Reading the interface of a minibinder for basic blue protein

The starting design is a 79-residue minibinder that lays its second and third helices against basic blue protein from Malvaceae, at a site made mostly of loops.

Target: MRRRAIIMVILMVLQFGAIHSKPTTYMVGDEDGWDSGLDMEGWTKGKTFHAGDFLVFTYDGQQFDVAVVNQTGHDSCSLNEGAKVFHSGNDKIQLAFGANYFIDTVADLCAAGMKMAINATAPPPSV

Starting design: SEFLAQFPGLTPGSPEERRAVEAARQKLLAELAKLKAQLKEAKEQFAAGPTEALREKIAQLKAQQFEVSGKIREVAPLQ

The two are predicted to dock like this:
Amino acid sequence: MRRRAIIMVILMVLQFGAIHSKPTTYMVGDEDGWDSGLDMEGWTKGKTFHAGDFLVFTYDGQQFDVAVVNQTGHDSCSLNEGAKVFHSGNDKIQLAFGANYFIDTVADLCAAGMKMAINATAPPPSV
Amino acid sequence: SEFLAQFPGLTPGSPEERRAVEAARQKLLAELAKLKAQLKEAKEQFAAGPTEALREKIAQLKAQQFEVSGKIREVAPLQ
């Protein structure tokens, strides 16, 4: 009884430690970072994004920036009301559940492809 | 900017200057799209068979792309 109960508690504790996977941190564009040459479709291919995951945007802040926008801002390459703009050159941004949109604030660079849409699903259960 | 110096015979703010700047802007955007496609292809070739020649080509394309992006920013409308 006691040995079986101890084993069951150990197994339950191990399962608790695996209930939720830890957030994944993605380097946007890998070693190339956030720039005008980023192949957004190619970079996102094969990745599954979850709410709570992080995107790290690394770029030359004299040349580029990052804005967190809504769908209208993404599609029109404009800053919507409430958009957050980052200029640091190294920004760690957490994904919200659902659609997440990112642009460069220079409309021509955004329209040329410095824009990204990420759908983040619920974090997977580990057990 | 050095870019705007290419139009010395135009009156600043004139319709002709705006059209010339717009034409130059469209040329830069086309060049960027071309460089982006070339970089994607070179990276795919490198992943399939890494060579020093492909590494050098990728580095050259990245440098050209960075330069073109800087020119695009110089001609971007002020917000």
């Amino acid at each position: 009884m006691r040995r079986r109960a101890i084993i069951m508690v150990i197994l339950m504790v191990l399962q608790f430690g695996a209930i939720h996977s830890k957030p994944t941190t993605y380097m946007v564009g890998d070693e190339d970072g956030w720039d005008s040459g980023l192949d957004m479709e190619g970079w996102t291919k094969g990745k599954t994004f979850h709410a709570g995951d992080f995107l790290v945007f690394t770029y030359d802040g004299q040349q580029f920036d990052v804005a967190v926008v809504n769908q209208t801002g993404h599609d029109s390459c404009s800053l919507n009301e409430g958009a957050k703009v980052f200029h640091s050159g190294n920004d760690k941004i957490q994904l919200a559940f659902g659609a997440n949109y990112f642009i460069d604030t220079v409309a021509d660079l955004c329209a040329a492809g410095m824009k990204m849409a990420i759908n983040a699903t619920a974090p997977p259960p580990s057990v | 900017s050095e870019f705007l110096a290419q139009f010395p015979g135009l009156t600043p703010g004139s319709p002709e200057e705006r059209r010339a700047v717009e034409a130059a802007r469209q040329k830069l955007l086309a060049e960027l799209a071309k460089l982006k496609a070339q970089l994607k292809e070179a990276k795919e070739q490198f992943a399939a068979g890494p060579t020093e020649a492909l590494r050098e080509k990728i580095a050259q394309l990245k440098a050209q792309q960075f330069e073109v992006s800087g020119k695009i920013r110089e001609v971007a409308p002020l917000q």

All structures and rankings here come from computation, with nothing measured at the bench.

On binder helix 2, R25, K40 and K43 form salt bridges with target D108, D39 and D32, while L29, L32 and K36 rest against target D108, S36 and G37, respectively. On helix 3, K62 pairs with target D32, Q65 meets target G37, and F66 lies over target D60 and Q63. Further along, S69 hydrogen-bonds to target S36 and touches target F64, I72 leans on target L109, and R73 bonds to the backbone of target Q63.

Every replacement is in the binder. Each variant is made from, and compared with, the parent sequence, meaning the best design up to that point.

Q: What does P8E do to the starting design?

A: It ranks far higher and becomes the parent sequence. Position 8 lies in a loop, where neither proline nor glutamate keeps contact with the target, so direct contacts do not explain the gain. Removing proline frees the backbone, which might let the helices settle differently.

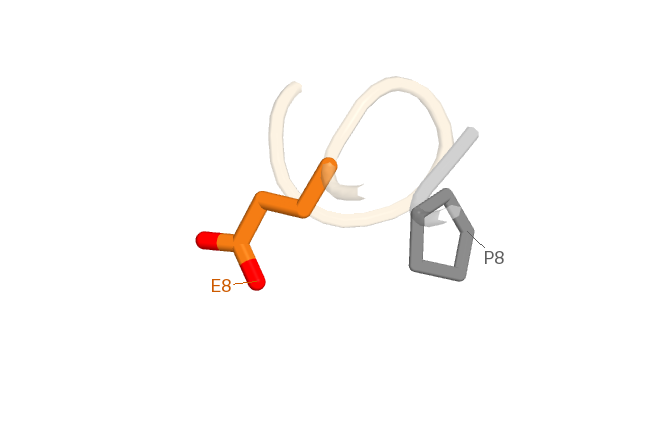
P8E, with the old binder laid onto the new pose, the old side chain gray and the new one orange; target residues, blue in close-ups, are too distant to appear. The close-ups each come from a single predicted structure, whose polar contacts are dashed; the text goes by what most predictions agree on, which may be fewer bonds.

Q: How does a variant with L29A and R73S fare?

A: It ranks far lower and is dropped. In the parent sequence, L29 touches target D108. R73 forms salt bridges with target D65 and D104, bonds to the Q63 backbone, and lies along Q63, F64 and V106. The shorter side chains probably cannot reach these partners, but the variant cannot be placed reliably on the target, and the two effects cannot be separated.

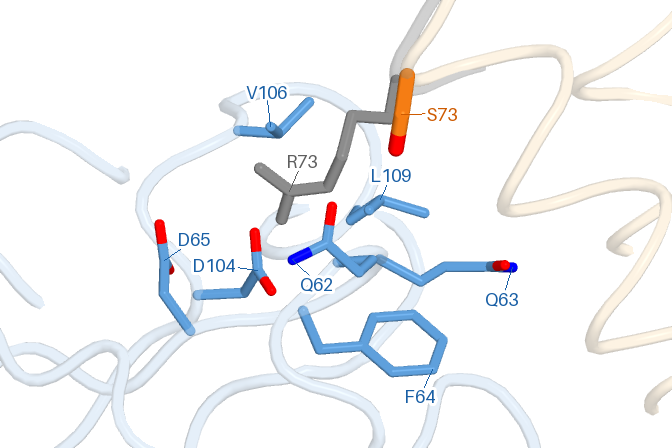
R73S, laid onto the earlier pose, with target Q63, F64, D65, D104 and V106.

Q: What follows from I72L together with R73N?

A: This pair also ranks far lower. Leucine changes the branching of the side chain that met target L109, and asparagine lacks the charge and length that arginine brings to target D65 and D104. Either could matter, and the pose is too uncertain to show new contacts.

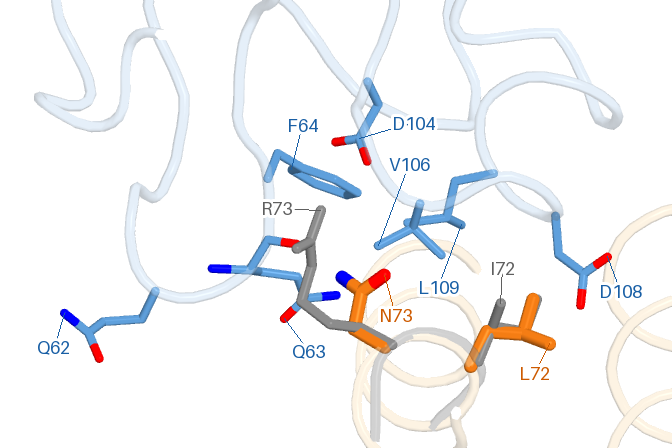
R73N and I72L, laid onto the earlier pose, with target Q63, D104, V106 and L109.

Q: Where do L29H and S69V leave the design?

A: Far lower in the ranking. H29 stays against target D108 and adds a hydrogen bond to it. V69 keeps target F64 and reaches L109, but has no hydroxyl for target S36. A branched side chain may fit poorly here, although the histidine could share the blame.

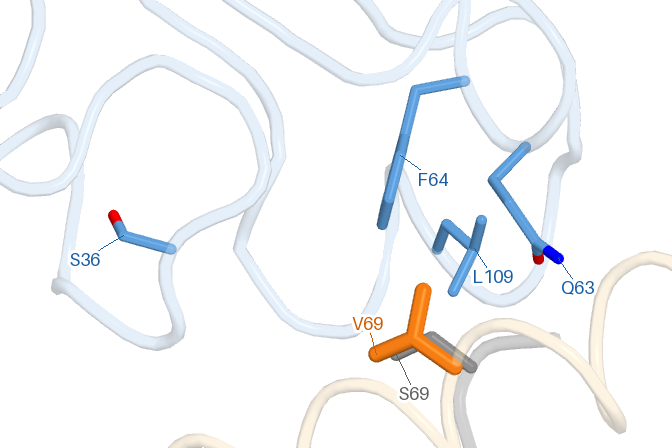
S69V among target S36, Q63, F64 and L109.

Q: Suppose helix 3 takes two aromatic rings, S69F and R73Y. What happens?

A: The variant ranks far lower. F69 touches target G37, F64 and L109 but loses the bond to S36. Y73 bonds to the backbone of target Q62 and touches Q63, without either of arginine's salt bridges. Binder F66 also stops packing against target D60 and Q63, which suggests that the rings disturb how the helix sits.

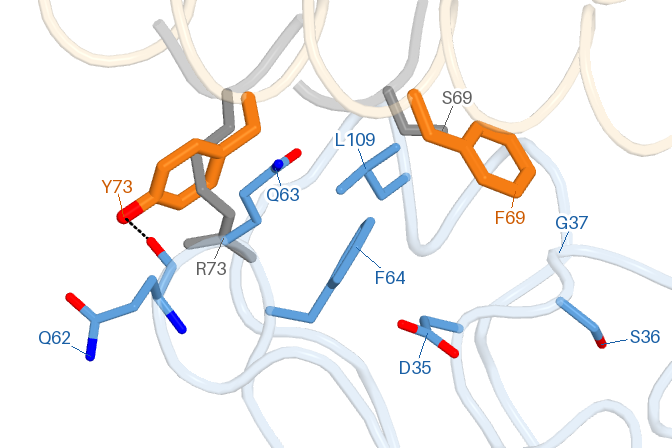
R73Y and S69F with target S36, G37, Q62, Q63, F64 and L109.

Q: What is the effect of E2R with F3L?

A: The ranking is essentially unchanged, and the parent sequence stays. Both positions are in helix 1 and have no lasting contact with the target before or after, which may be why even a charge reversal is tolerated.

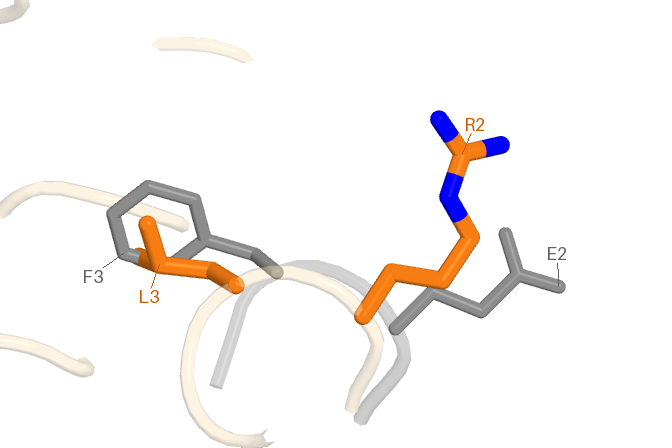
E2R and F3L, with no target residue near enough to draw.

Q: How does I72Y compare with the parent sequence?

A: It ranks far lower. Isoleucine gives target L109 a compact hydrophobic partner, whereas tyrosine brings a large ring with a polar tip. Poor fit is a plausible cause, but no dependable pose emerges to confirm it.

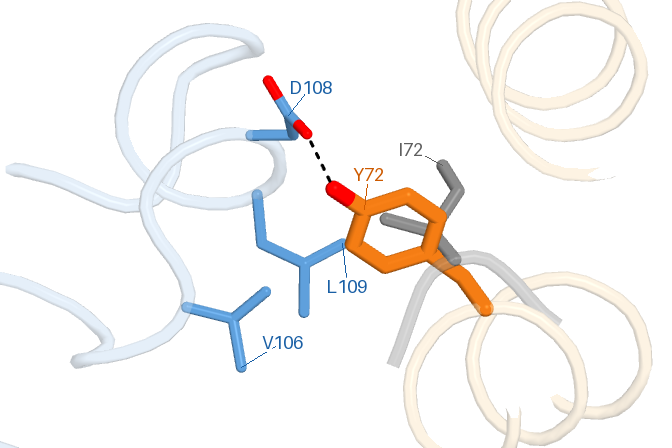
I72Y near target V106, D108 and L109.

Q: And R73W by itself?

A: Tryptophan ranks lower. It still lies against target Q63 and V106, and binder Q79 gains a hydrogen bond to the backbone of target T105. However, the salt bridges to target D65 and D104 disappear, as does the bond to the Q63 backbone. Packing apparently cannot make up for arginine's polar interactions.

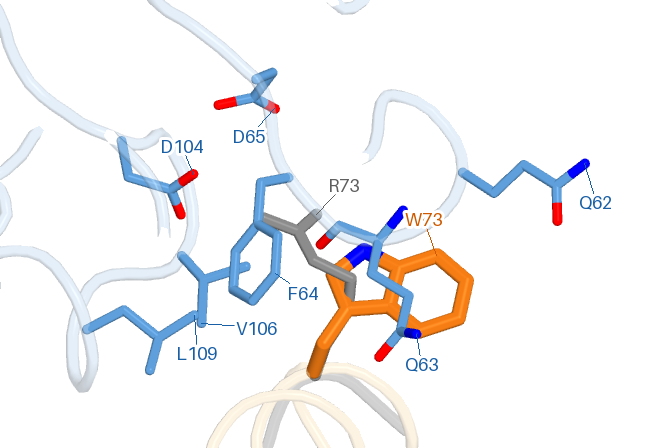
R73W with target Q63, F64, D65, D104 and V106.

Q: What comes of combining S69N and R73S?

A: The combination ranks far lower. N69 hydrogen-bonds to both S36 and Q63 of the target, but S73 only grazes target Q63 and V106. Binder Q65 also loses its bond to the target G37 backbone, and F66 leaves target D60. The missing arginine is a likely contributor, though this variant does not isolate it.

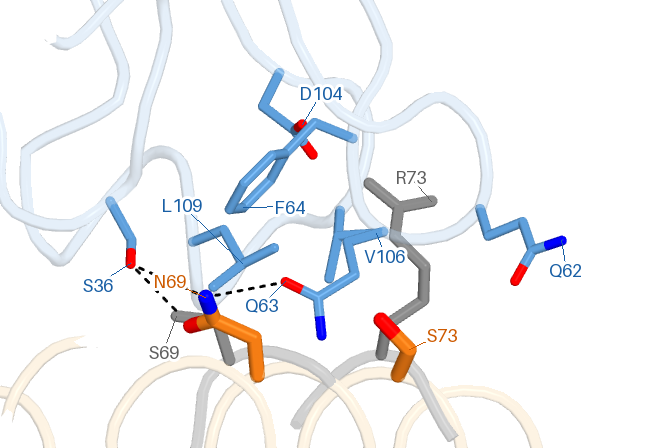
R73S and S69N with target S36, Q63, F64, D104 and V106.

Q: How does the design respond to L29F and L32Y on helix 2?

A: It ranks lower. Position 29 shifts from target D108 to A111 and A112. Where L32 only brushes the target, Y32 settles against S36 and A112 and bonds to the S36 backbone. Meanwhile binder S69 loses its own bond to target S36, so the new contacts may come at the expense of existing ones.

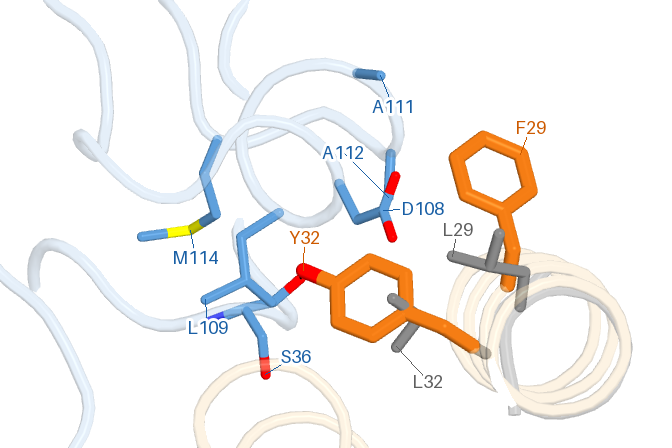
L32Y and L29F with target S36, D108, A111 and A112.

Q: What about L32K with F66L?

A: This variant ranks lower too. K32 hydrogen-bonds to target S36 and touches A112. F66 spans target D60, Q63 and F64, with a backbone hydrogen bond to Q63, but L66 keeps only F64. Binder Q65 also loses its bond to target G37. Reduced coverage of this loop may outweigh lysine's new bond, though either replacement could be responsible.

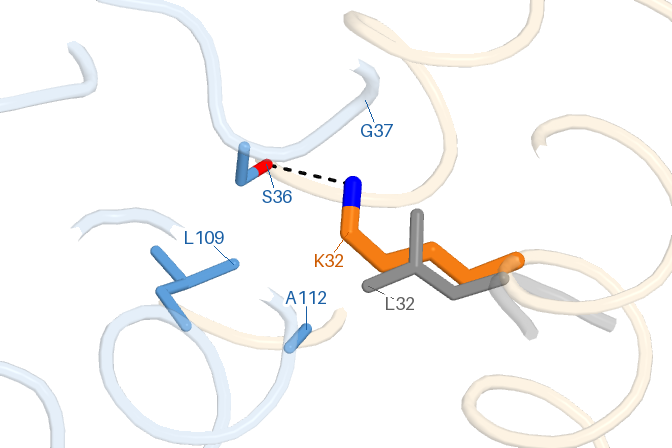
L32K with target S36, G37, L109 and A112.

Q: Where does A48K rank?

A: About level with the parent sequence, so it is not kept. Neither alanine nor lysine engages the target from this helix 2 position, and the added charge seems to find no partner there.

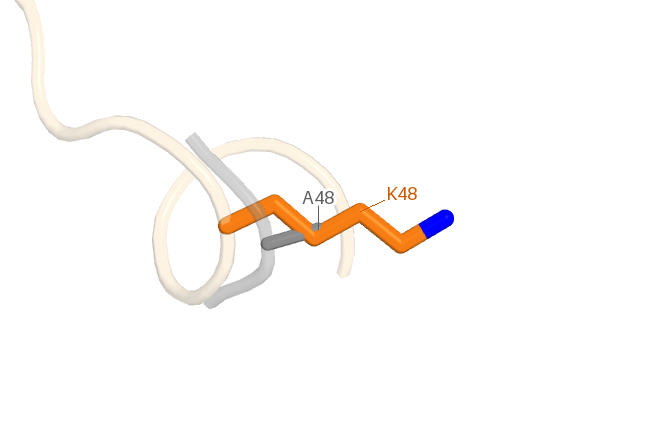
A48K, with no target residue within drawing range.

Q: What does S69F do alone?

A: It ranks lower. The ring exchanges serine's contacts with target S36 and F64 for G37 and L109. Binder L32 gains a firmer contact with target A112, but F66 loses target D60, and R73 loses target D104 and V106. Bulk at position 69 appears to push its neighbours off their partners.

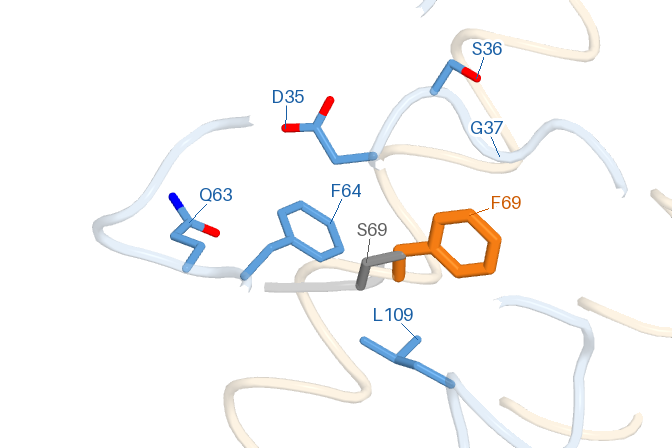
S69F with target S36, G37, F64 and L109.

Q: How do Q65I and S69A perform together?

A: They rank higher, and both enter the parent sequence. I65 trades a hydrogen bond to the target G37 backbone for packing against G37 and L38. A69 gives up the bond to target S36 but stays beside F64. Binder L32 and K36 now meet target L38, with K36 bonding to its backbone. Extra nonpolar contact may repay the lost bonds, but neither replacement can be credited alone.

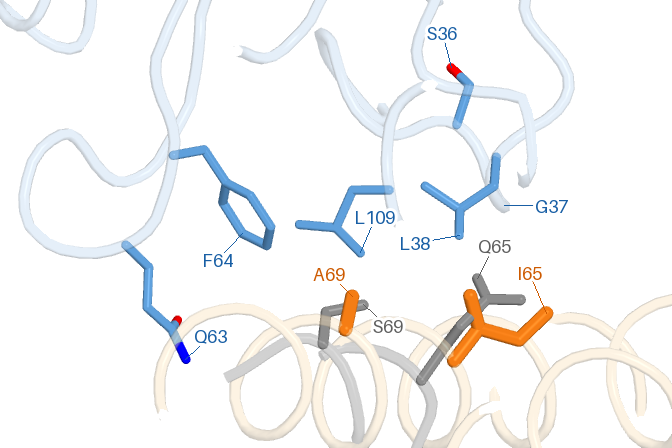
S69A and Q65I with target S36, G37, L38 and F64.

Q: On this new parent sequence, what is the result of R73Y?

A: The design ranks far lower. Like tryptophan, tyrosine retains contact with target Q63 and V106 while losing the Q63 backbone bond and the salt bridges to D65 and D104. Both single replacements suggest that this acidic patch favors a long, positively charged side chain.

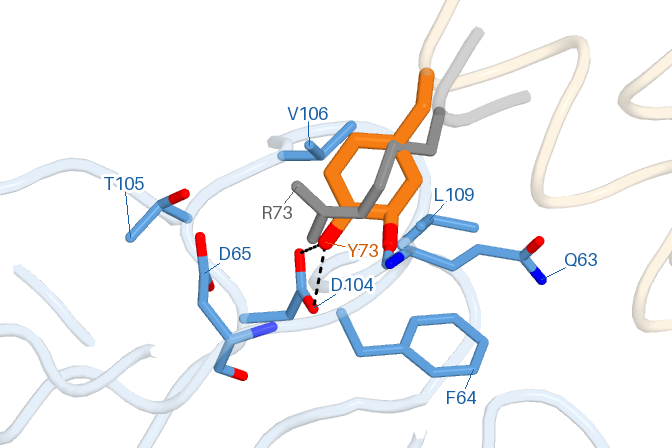
R73Y with target Q63, D65, D104 and V106.

Q: How does Q60S affect the ranking?

A: It hardly moves, and glutamine is retained. Although binder position 60 belongs to helix 3, neither side chain holds a contact with the target, so shortening it probably costs little.

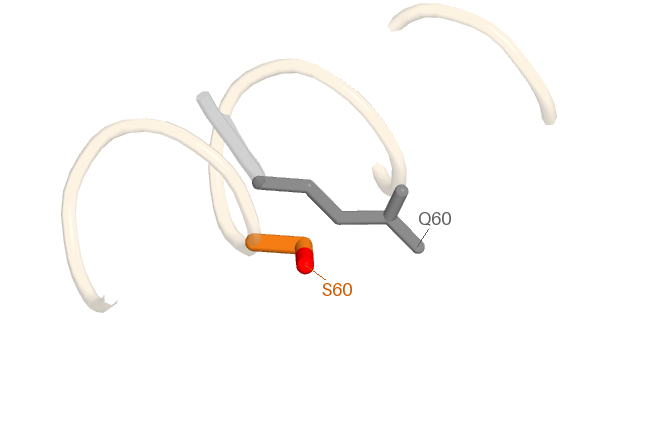
Q60S, with no target residue close enough to show.

Q: What happens with A69S and V75L?

A: The variant ranks higher and becomes the parent sequence. Serine restores the hydrogen bond to target S36 and keeps F64, while position 75 has no steady target contact in either form. Binder L32 and K36 leave target L38, but K36 bonds to the target S36 backbone, L39 meets target G37, and R25 lies against target D108. The restored bond may help, though an indirect effect of leucine is also possible.

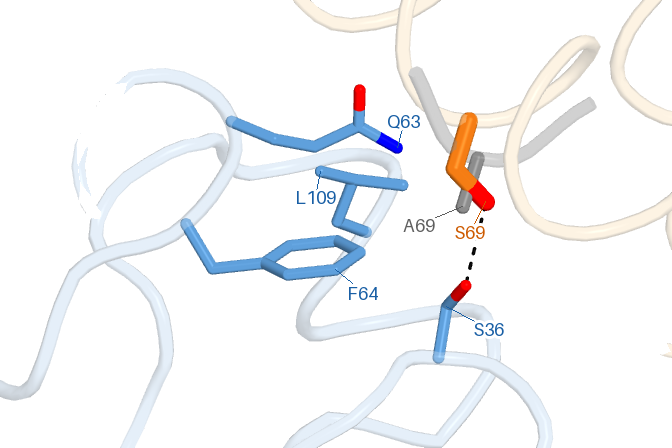
A69S with target S36, Q63, F64 and L109.

Q: What does F66R change?

A: The rank stays about the same, and the replacement is not carried forward. R66 keeps the packing and backbone hydrogen bond with target Q63, gives up D60 and F64, and forms a salt bridge with target D35. The new charge pair seems roughly to offset the lost ring contacts.

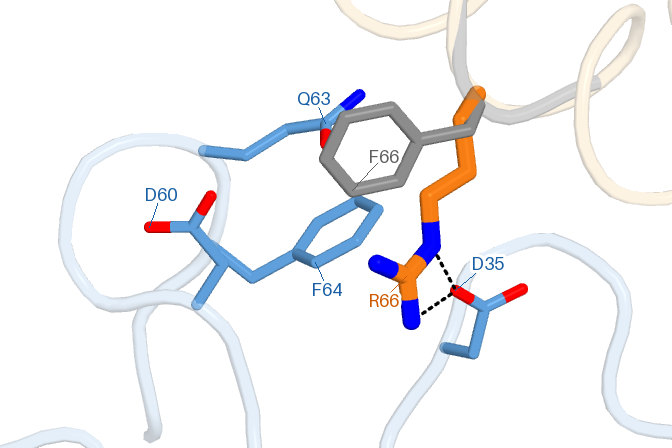
F66R with target D35, D60, Q63 and F64.

Q: How does F66H fare alongside I72L?

A: The pair ranks lower. H66 loses target D60, keeps Q63 and F64, and hydrogen-bonds to D35. L72 still touches target L109 and adds D108. These contacts do not readily explain the drop. Both variants containing I72L rank below their parents, but each carries another replacement, so the case against leucine is only suggestive.

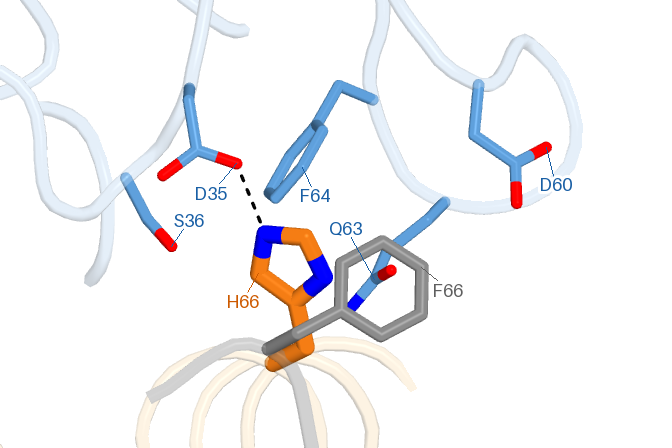
F66H with target D35, S36, D60, Q63 and F64.

The best design overall carries P8E, Q65I and V75L, with position 69 back at serine. It ranks far higher than the starting design, and its interface is predicted with confidence.

Final design: SEFLAQFEGLTPGSPEERRAVEAARQKLLAELAKLKAQLKEAKEQFAAGPTEALREKIAQLKAQIFEVSGKIRELAPLQ

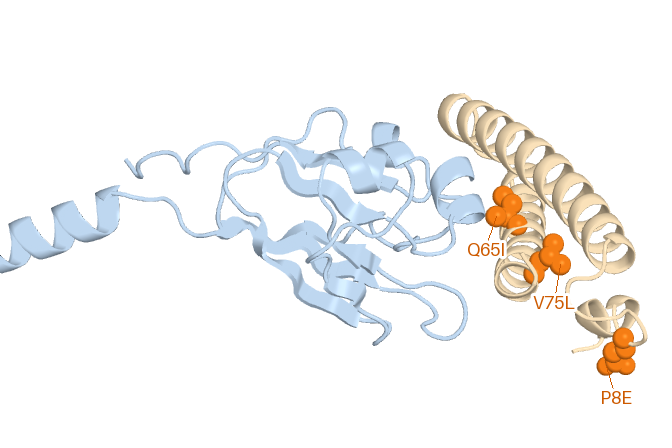
The final complex, with the target pale blue, the binder pale orange, and side chains that differ from the start as orange spheres.

For this target, the predictions favor an interface carried by binder helix 3. They favor arginine at 73, reaching target D65, D104 and the Q63 backbone, and a compact hydrophobic isoleucine at 72 against target L109. Position 69 does best when small, with serine able to bond to target S36. Position 66 accepts phenylalanine across target D60, Q63 and F64, or arginine paired with target D35. Isoleucine at 65 appears to suit target S36 and G37. Around this core, binder R25 and L29 meet target D108, while K43 and K62 pair with target D32, though these charged binder residues are never varied. Away from the interface, glutamate is strongly preferred to proline at 8, and leucine at 75 may contribute.

The predictions disfavor neutral replacements for R73, large rings at 69 or 72, and paired rings at 29 and 32. Added contacts alone are a poor guide to predicted binding, especially when they displace those already made by helix 3.